# Nanobody mutations against flagellar basal body rod protein FlgB

Target, FlgB: MDQLSALLIVKALDGLAMRSSAISQNVANANSPSYRPLRVDFEEQLRAATKDGPNAVRALQPHFARMPGTDGTGEMRLDLELASASETALRYAALVDVLGRQMQISRLAVTGGQ

Starting nanobody (both chains numbered sequentially, with no antibody scheme): QVKLQQSGGGLVQPGGSLRLSCAASESVPYIIVMGWYRQAPGNQRELVATINRAGFTKYADSVKGRFTISRDNAKNTVYLQMNNLEPGDTAVYYCNLLALSPSDNLEDYWGQGTQVTVSS

Predicted structure:
């Protein structure tokens, strides 16, 4: 795995972890009338940074944003939050599996090393 | 240099429990996954459990429900709680830490190994 690919996966993992945290907070506050849901959008920024090279990718930092709230008049779409949590977990696990399989091949090849 | 220091192994009777720990000797810049592997004589090293940066865990089928992996992020330490141990769990257990260096190199750190022996 080359350095750019590893960096991209790590940045995607950062974004997914932040998204998972945001979803957990949204679910925990689903009954708070003035709560404004958190979102983390990073995929387009990551794709754009990839075209600009490794330094742009390394500089990319996912961030939280607040969506317009329910203003106490509606409810958060909890079914959508839970679906997003599942998708986020699956994508995270898949990327970790990619890294783990690469390292597992290396670990098997160097068994007994340091 | 990062070193992984393991502790907590030993000899235990079937049905017993052990807790393994593994601590980094210094901070590692970006930890992606921490985990435990084991190797019995004559066998290939096999995955036991992993915990990733987001807290998601993965277990080998042979240890599900009996082993629990956890981490203390403040101490850069990973733990393996092993309950209801069986003779088939006898092996050298290695902790592993997958990290990204500041220069974007994927780096792999291994502990020295800890013997676990389950003997009746």
């Amino acid at each position: 795995m080359d350095q750019l690919s590893a960096l991209l996966i790590v940045k995607a993992l950062d974004g997914l972890a932040m998204r998972s945290s945001a979803i957990s907070q949204n679910v925990a506050n689903a009954n708070s009338p003035s709560y404004r849901p958190l979102r983390v959008d990073f995929e387009e920024q990551l794709r754009a940074a990839t075209k600009d090279g490794p330094n742009a990718v390394r500089a990319l930092q996912p961030h939280f944003a607040r969506m317009p709230g329910t203003d106490g008049t509606g409810e958060m779409r909890l079914d959508l939050e839970l679906a997003s949590a599942s998708e986020t977990a699956l994508r995270y696990a898949a990327l970790v599996d990619v890294l783990g399989r690469q390292m597992q091949i290396s670990r098997l090849a160097v068994t007994g090393g340091q | 240099q990062v070193k992984l220091q393991q502790s907590g192994g030993g000899l235990v009777q079937p049905g017993g429990s052990l807790r393994l720990s593994c601590a980094a000797s210094e901070s590692v810049p970006y930890i992606i996954v921490m985990g435990w592997y084991r190797q019995a004589p004559g066998n290939q090293r096999e995955l036991v459990a992993t915990i990733n940066r987001a807290g998601f865990t993965k277990y080998a089928d042979s240890v599900k429900g009996r082993f629990t992996i956890s981490r203390d992020n403040a101490k850069n330490t990973v733990y393996l709680q092993m309950n209801n141990l069986e003779p088939g769990d006898t092996a050298v257990y290695y902790c592993n830490l997958l990290a990204l260096s500041p220069s974007d190199n994927l780096e792999d750190y291994w502990g020295q190994g800890t013997q676990v022996t389950v003997s009746s």

All structures and binding changes described here came from prediction, and none was measured in the lab.

## Variant 1: Y30F/L98Y

Y30F removed a hydroxyl from CDR1, and L98Y put an aromatic ring into CDR3. The starting design, which served as the first template, could not be placed reliably on FlgB, so neither original residue had known partners. The pair was predicted to be deleterious. The variant's placement was also uncertain, leaving no contacts to explain the decline.

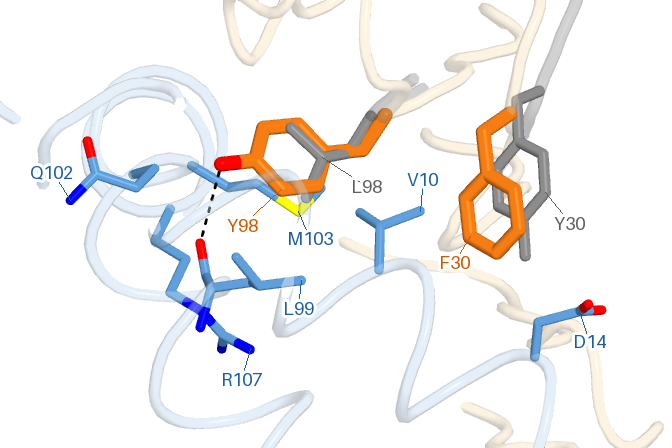
Y30F/L98Y with target V10, D14, L99 and M103, showing old side chains in gray, new ones in orange and target residues in blue. Throughout, dashed lines are the polar contacts of just the one model drawn; the text follows the consensus of the predictions, so the two can differ.

## Variant 2: V33S/A99S

Serine replaced two small nonpolar residues, V33 in CDR1 and A99 in CDR3, again with no known partners. This variant scored above the starting design and became the template. The nanobody now had a defined position on FlgB, yet neither serine touched the target consistently. The benefit may have come through loop conformation, and it could not be assigned to either mutation alone.

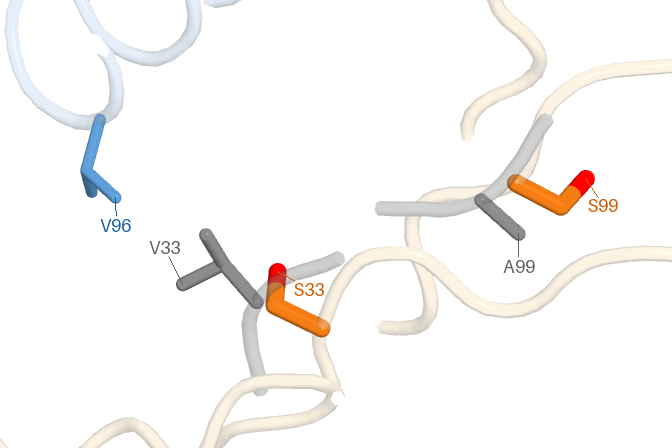
V33S/A99S with target V96.

## Variant 3: Y30R

In the new template, Y30 of CDR1 rested against target V10 and hydrogen-bonded to target D14. Replacing it with arginine was predicted to be neutral, and the mutation was not kept. R30 only grazed target L7. A positive charge near D14 might have offset the lost contacts, but no salt bridge appeared to support that idea.

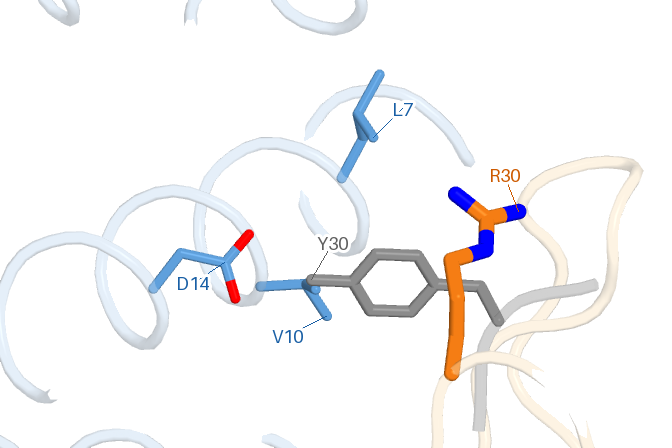
Y30R with target L7, V10 and D14.

## Variant 4: L106W

L106 of CDR3 sat among target A6, L99 and M103, a nonpolar patch formed by two helical stretches. Tryptophan here was expected to reduce affinity sharply, and the complex lost its defined arrangement. The indole was probably too large for a space that suited leucine.

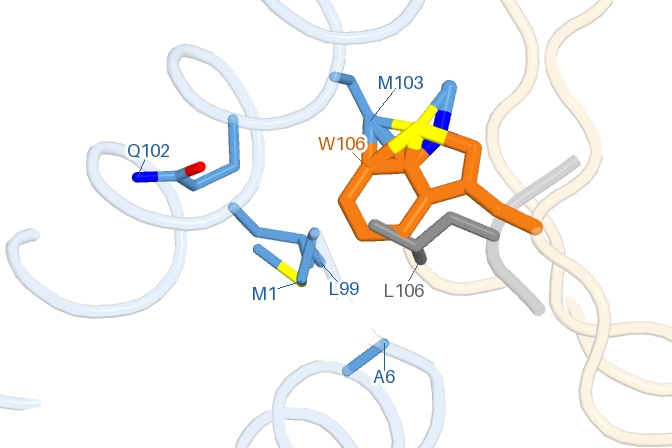
L106W with target A6, L99, Q102 and M103.

## Variant 5: R53G/S101P

R53 of CDR2 formed a salt bridge with target D14, while S101 of CDR3 lightly brushed target R58. Changing them to glycine and proline gave a variant that scored far below the template and could not be docked with confidence. Losing the charge pair and constraining the CDR3 backbone were both plausible causes.

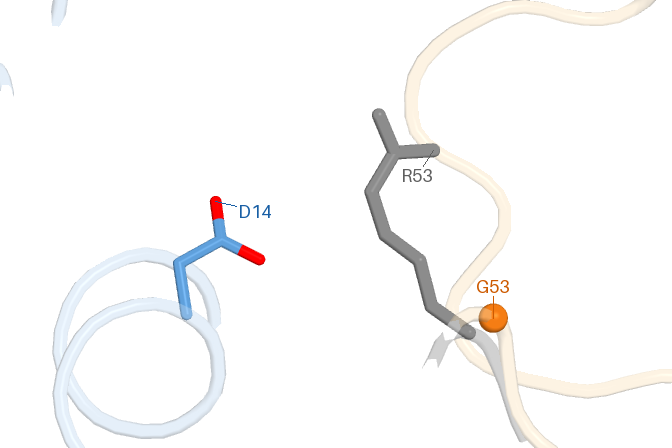
R53G with target D14, the variant superimposed on the template's pose.

## Variant 6: N52D/K58N

These CDR2 mutations replaced N52, which lay against target Y92, and K58, which paired with target D97. Together they were predicted to be deleterious, and the binding mode became uncertain. Both made the loop more negative near an acidic target residue, which may have been unfavorable, although their effects were not separated.

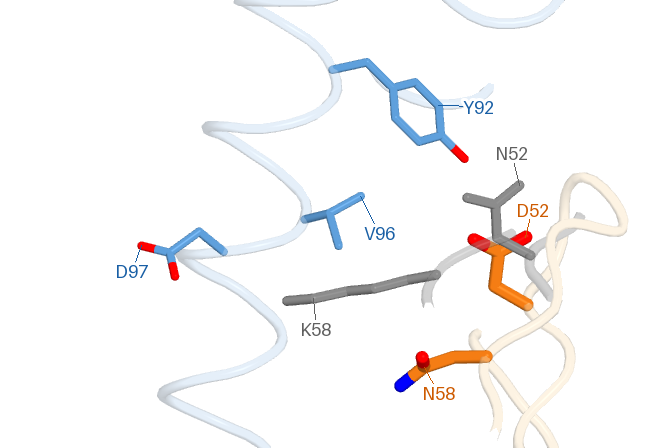
N52D/K58N with target Y92, V96 and D97.

## Variant 7: D108I

D108 of CDR3 contacted target M103 and formed a salt bridge with target R107. Isoleucine in its place was expected to reduce affinity, and no dependable placement emerged. A nonpolar side chain might suit the methionine, but that apparently did not make up for losing the arginine's charged partner.

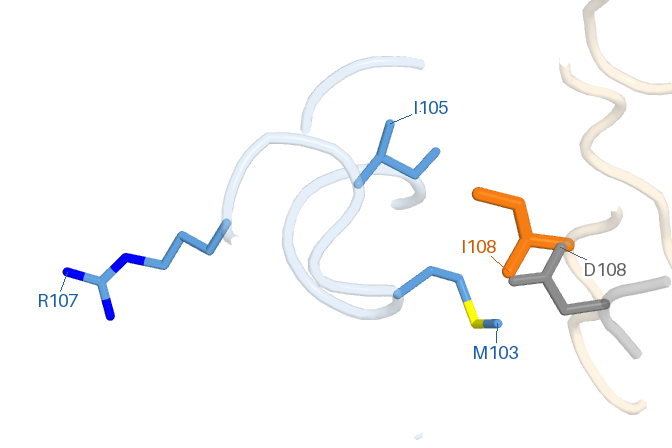
D108I with target M103, I105 and R107.

## Variant 8: L100D

L100 of CDR3 covered target A6, L7 and V10 on the N-terminal helix. The aspartate variant scored far below the template and had no well-defined position on FlgB. Burying a carboxylate against three nonpolar residues would cost hydration without offering a hydrogen-bond partner, which likely explained the drop.

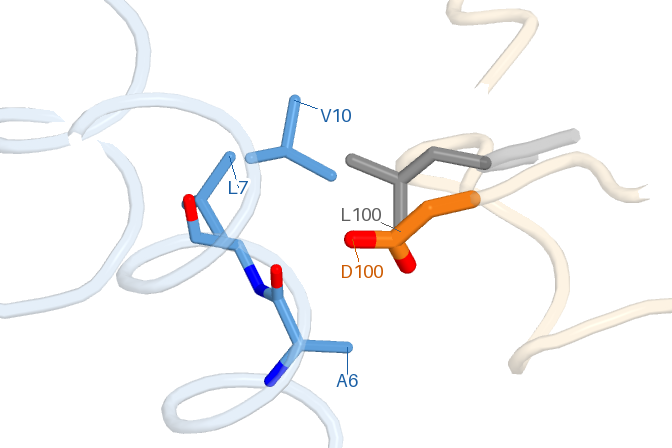
L100D with target A6, L7 and V10, the variant overlaid on the template's pose.

## Variant 9: P102R

P102 of CDR3 hydrogen-bonded through its backbone to target R58. Arginine at this position was predicted to be beneficial, and the variant became the template. R102 had no persistent partner on FlgB, although the binder's Y30 now also leaned against target D14. Removing the proline may have let CDR3 settle differently, but the contacts gave no direct explanation.

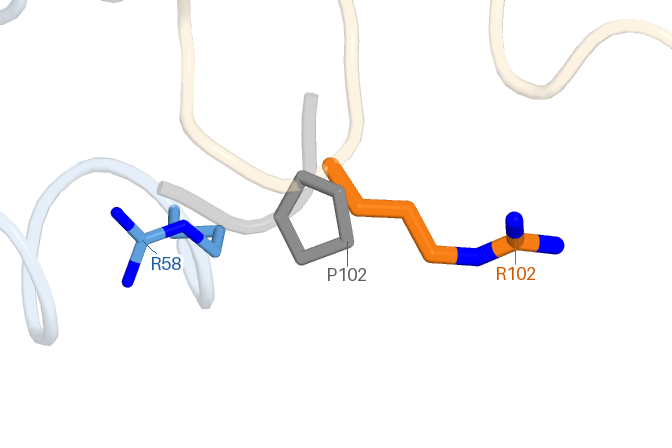
P102R with target R58.

## Variant 10: I32Y

I32 of CDR1 bridged target V10 and L99, touching both helical stretches. Tyrosine was expected to reduce affinity greatly, and the nanobody could no longer be positioned reliably. As at binder position 106, an aromatic ring probably crowded a site that fitted a branched aliphatic side chain.

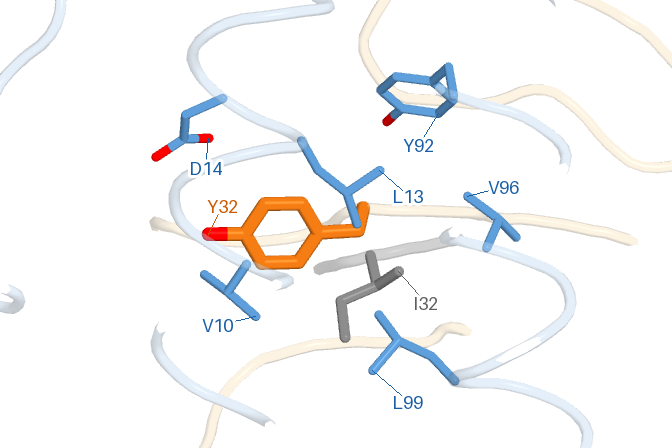
I32Y with target V10, L13, D14, Y92, V96 and L99.

## Variant 11: Y30R

In the template carrying R102, the binder's Y30 lay against target V10 and D14 and kept its hydrogen bond to D14. Arginine scored about level with this template and was not adopted. R30 again made only a glancing contact with target L7, suggesting that the tyrosine's hydrogen bond was not essential.

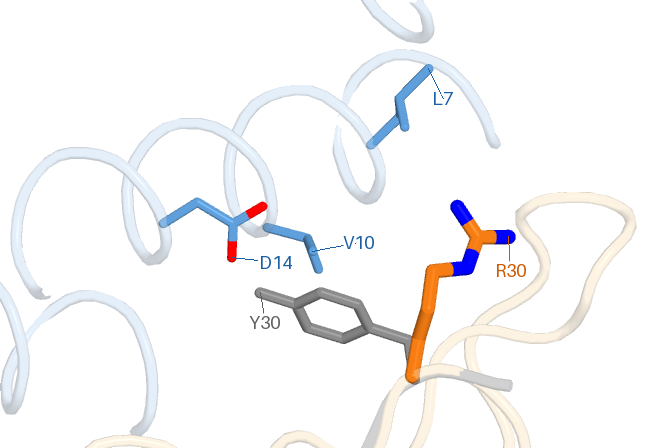
Y30R with target L7, V10 and D14.

## Variant 12: Y30F/F56D

Y30F removed the hydroxyl that could bond to target D14, and F56D replaced a CDR2 ring that rested on target A89 and Y92. The combination was predicted to be strongly deleterious, with no trustworthy model of the complex. Putting a charge on that largely nonpolar patch was a likely cause, but Y30F could also have contributed.

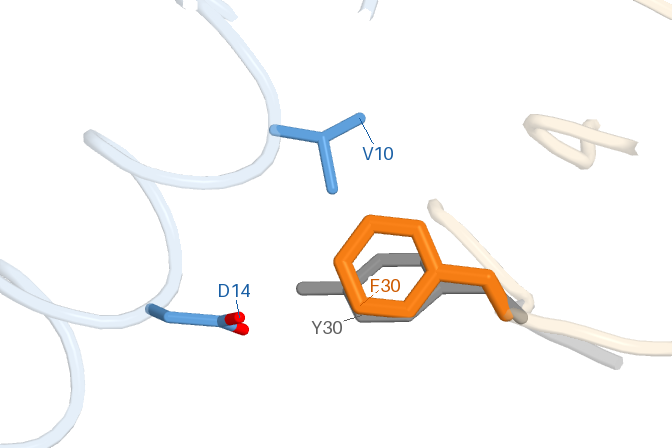
Y30F with target V10 and D14, the variant superimposed on the template's pose.

## Variant 13: R53E

By this stage, the binder's R53 made only marginal contact with target D14 and Y92. The glutamate variant scored far below the template, and its orientation on FlgB was unresolved. Charge reversal probably introduced repulsion from D14, since electrostatic effects reach beyond direct contact. The result also fitted the earlier loss with R53G/S101P.

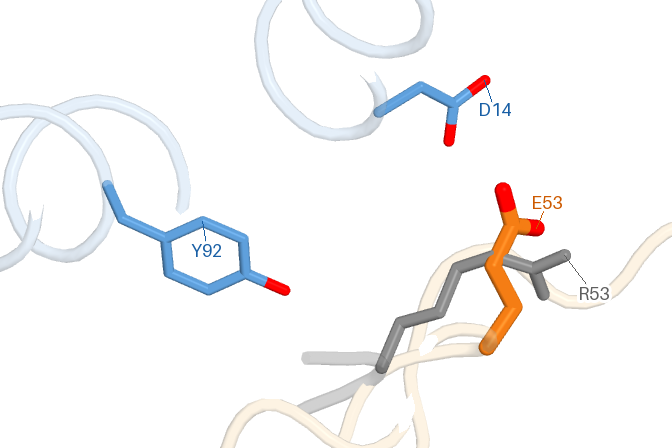
R53E with target D14 and Y92.

## Variant 14: Y30S

Serine kept a hydroxyl at binder position 30 but removed the ring that lay against target V10 and D14. This was expected to reduce affinity. S30 made no lasting contact with FlgB. Because arginine had been tolerated despite touching little, side-chain size or reach may have mattered more than any particular bond.

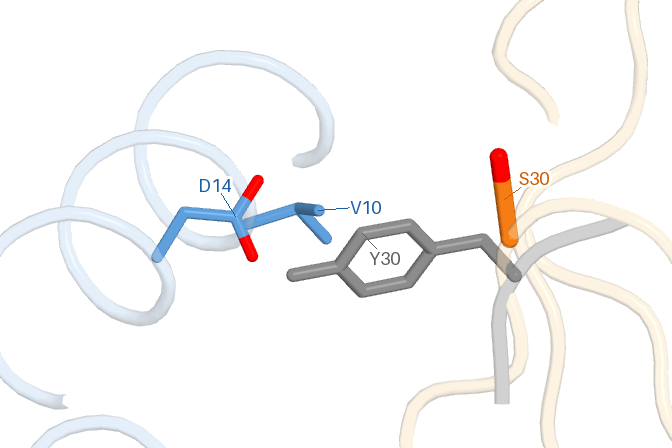
Y30S with target V10 and D14.

## Variant 15: F56E

F56, the CDR2 residue covering target A89 and Y92, was changed to glutamate on its own. The mutation was predicted to be highly deleterious and left the binding mode undefined. An acid at this position was therefore damaging without any change to Y30, probably because it replaced aromatic packing with a group that favors water.

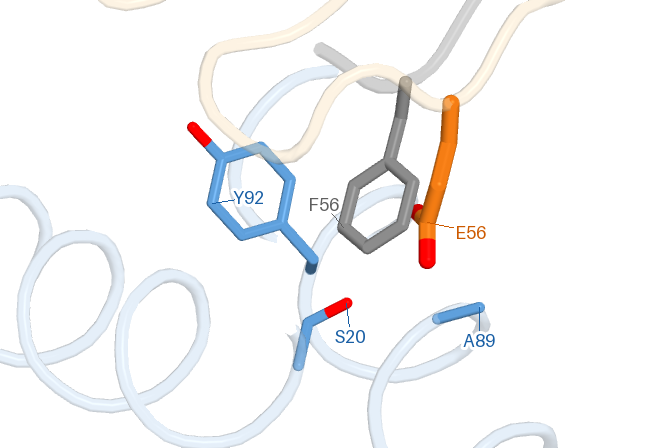
F56E with target S20, A89 and Y92.

## Variant 16: N52P

N52 of CDR2 touched target Y92. Proline here was expected to enhance affinity substantially, and the variant became the template. P52 retained the Y92 contact and also reached target V96. Its nonpolar ring likely suited this helix face better than an amide, or the acid in N52D/K58N, and it may also have stiffened the loop in a useful shape.

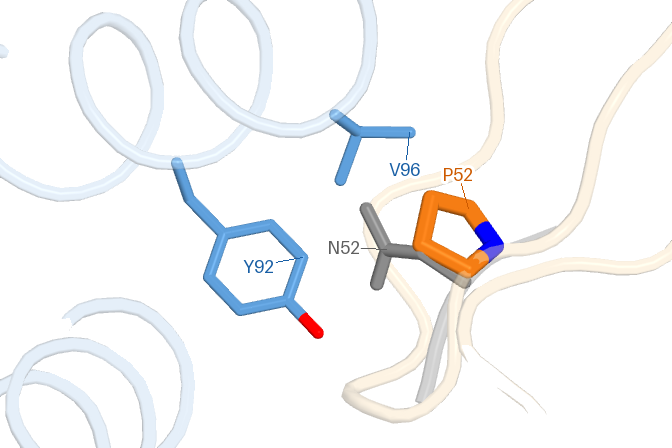
N52P with target Y92 and V96.

## Variant 17: Y30R/K58N

In the template carrying P52, the binder's Y30 still engaged target V10 and D14, while its K58 only skimmed target D97. The double mutant scored far below the template and was not kept. Neither R30 nor N58 held a consistent target contact.

Elsewhere, binder R53 gained a salt bridge to target D14 and F56 reached target S20. However, binder A54 lost its backbone hydrogen bond to target Y92, and L100 came away from target A6 and L7. The nanobody appeared to have shifted at the expense of important contacts. K58N was a suspect, having appeared in two unfavorable pairs, but neither mutation was tested alone on this template.

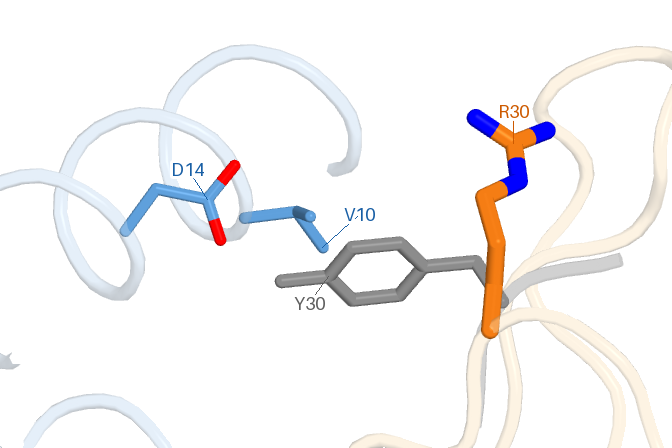
Y30R with target V10 and D14.

## The V33S/N52P/A99S/P102R design

The best design overall was variant 16, which carried all four retained mutations. It scored far above the starting nanobody and had a confidently predicted interface.

Final sequence: QVKLQQSGGGLVQPGGSLRLSCAASESVPYIISMGWYRQAPGNQRELVATIPRAGFTKYADSVKGRFTISRDNAKNTVYLQMNNLEPGDTAVYYCNLLSLSRSDNLEDYWGQGTQVTVSS

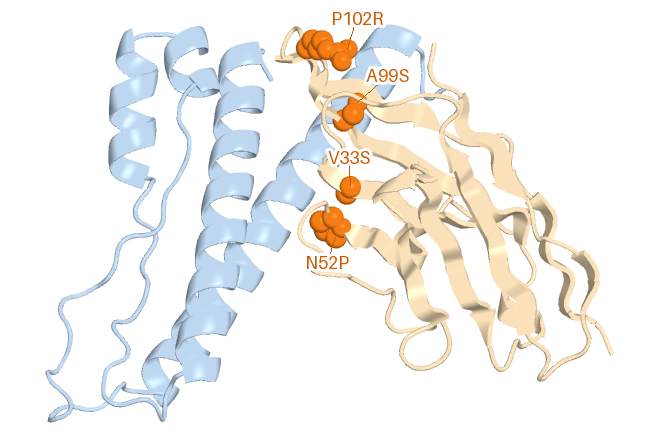
The whole final complex, with FlgB in pale blue, the nanobody in pale orange and side chains that differ from the start as orange spheres.

## What FlgB wants from a binder

The predictions favored medium-sized aliphatic side chains against the target's nonpolar helical surface. Binder I32 bridged target V10 and L99, L100 covered A6, L7 and V10, and L106 met A6, L99, Q102 and M103. Binder L98 added contacts with target L99 and M103, though it was never mutated alone.

In CDR2, the models preferred nonpolar rings, with P52 against target Y92 and V96 and F56 against target A89 and Y92. Between them, binder A54 contacted Y92 and hydrogen-bonded to it through the backbone.

Around this core, the predictions favored complementary charges: binder D108 paired with target R107, and R53 near target D14. Binder D104 formed a salt bridge with target R58, while S103 and N105 hydrogen-bonded to target Q3, but these three binder positions went untested. Position 30 did best with a large side chain, either tyrosine or, on earlier templates, arginine. The S33/S99 pair and R102 were favored without steady contacts of their own.

The predictions argued against bulky aromatics at binder positions 32 and 106, acids at 53, 56 and 100, serine at 30 and loss of the acid at 108. Keeping K58 also looked prudent, although that evidence came only from double mutants.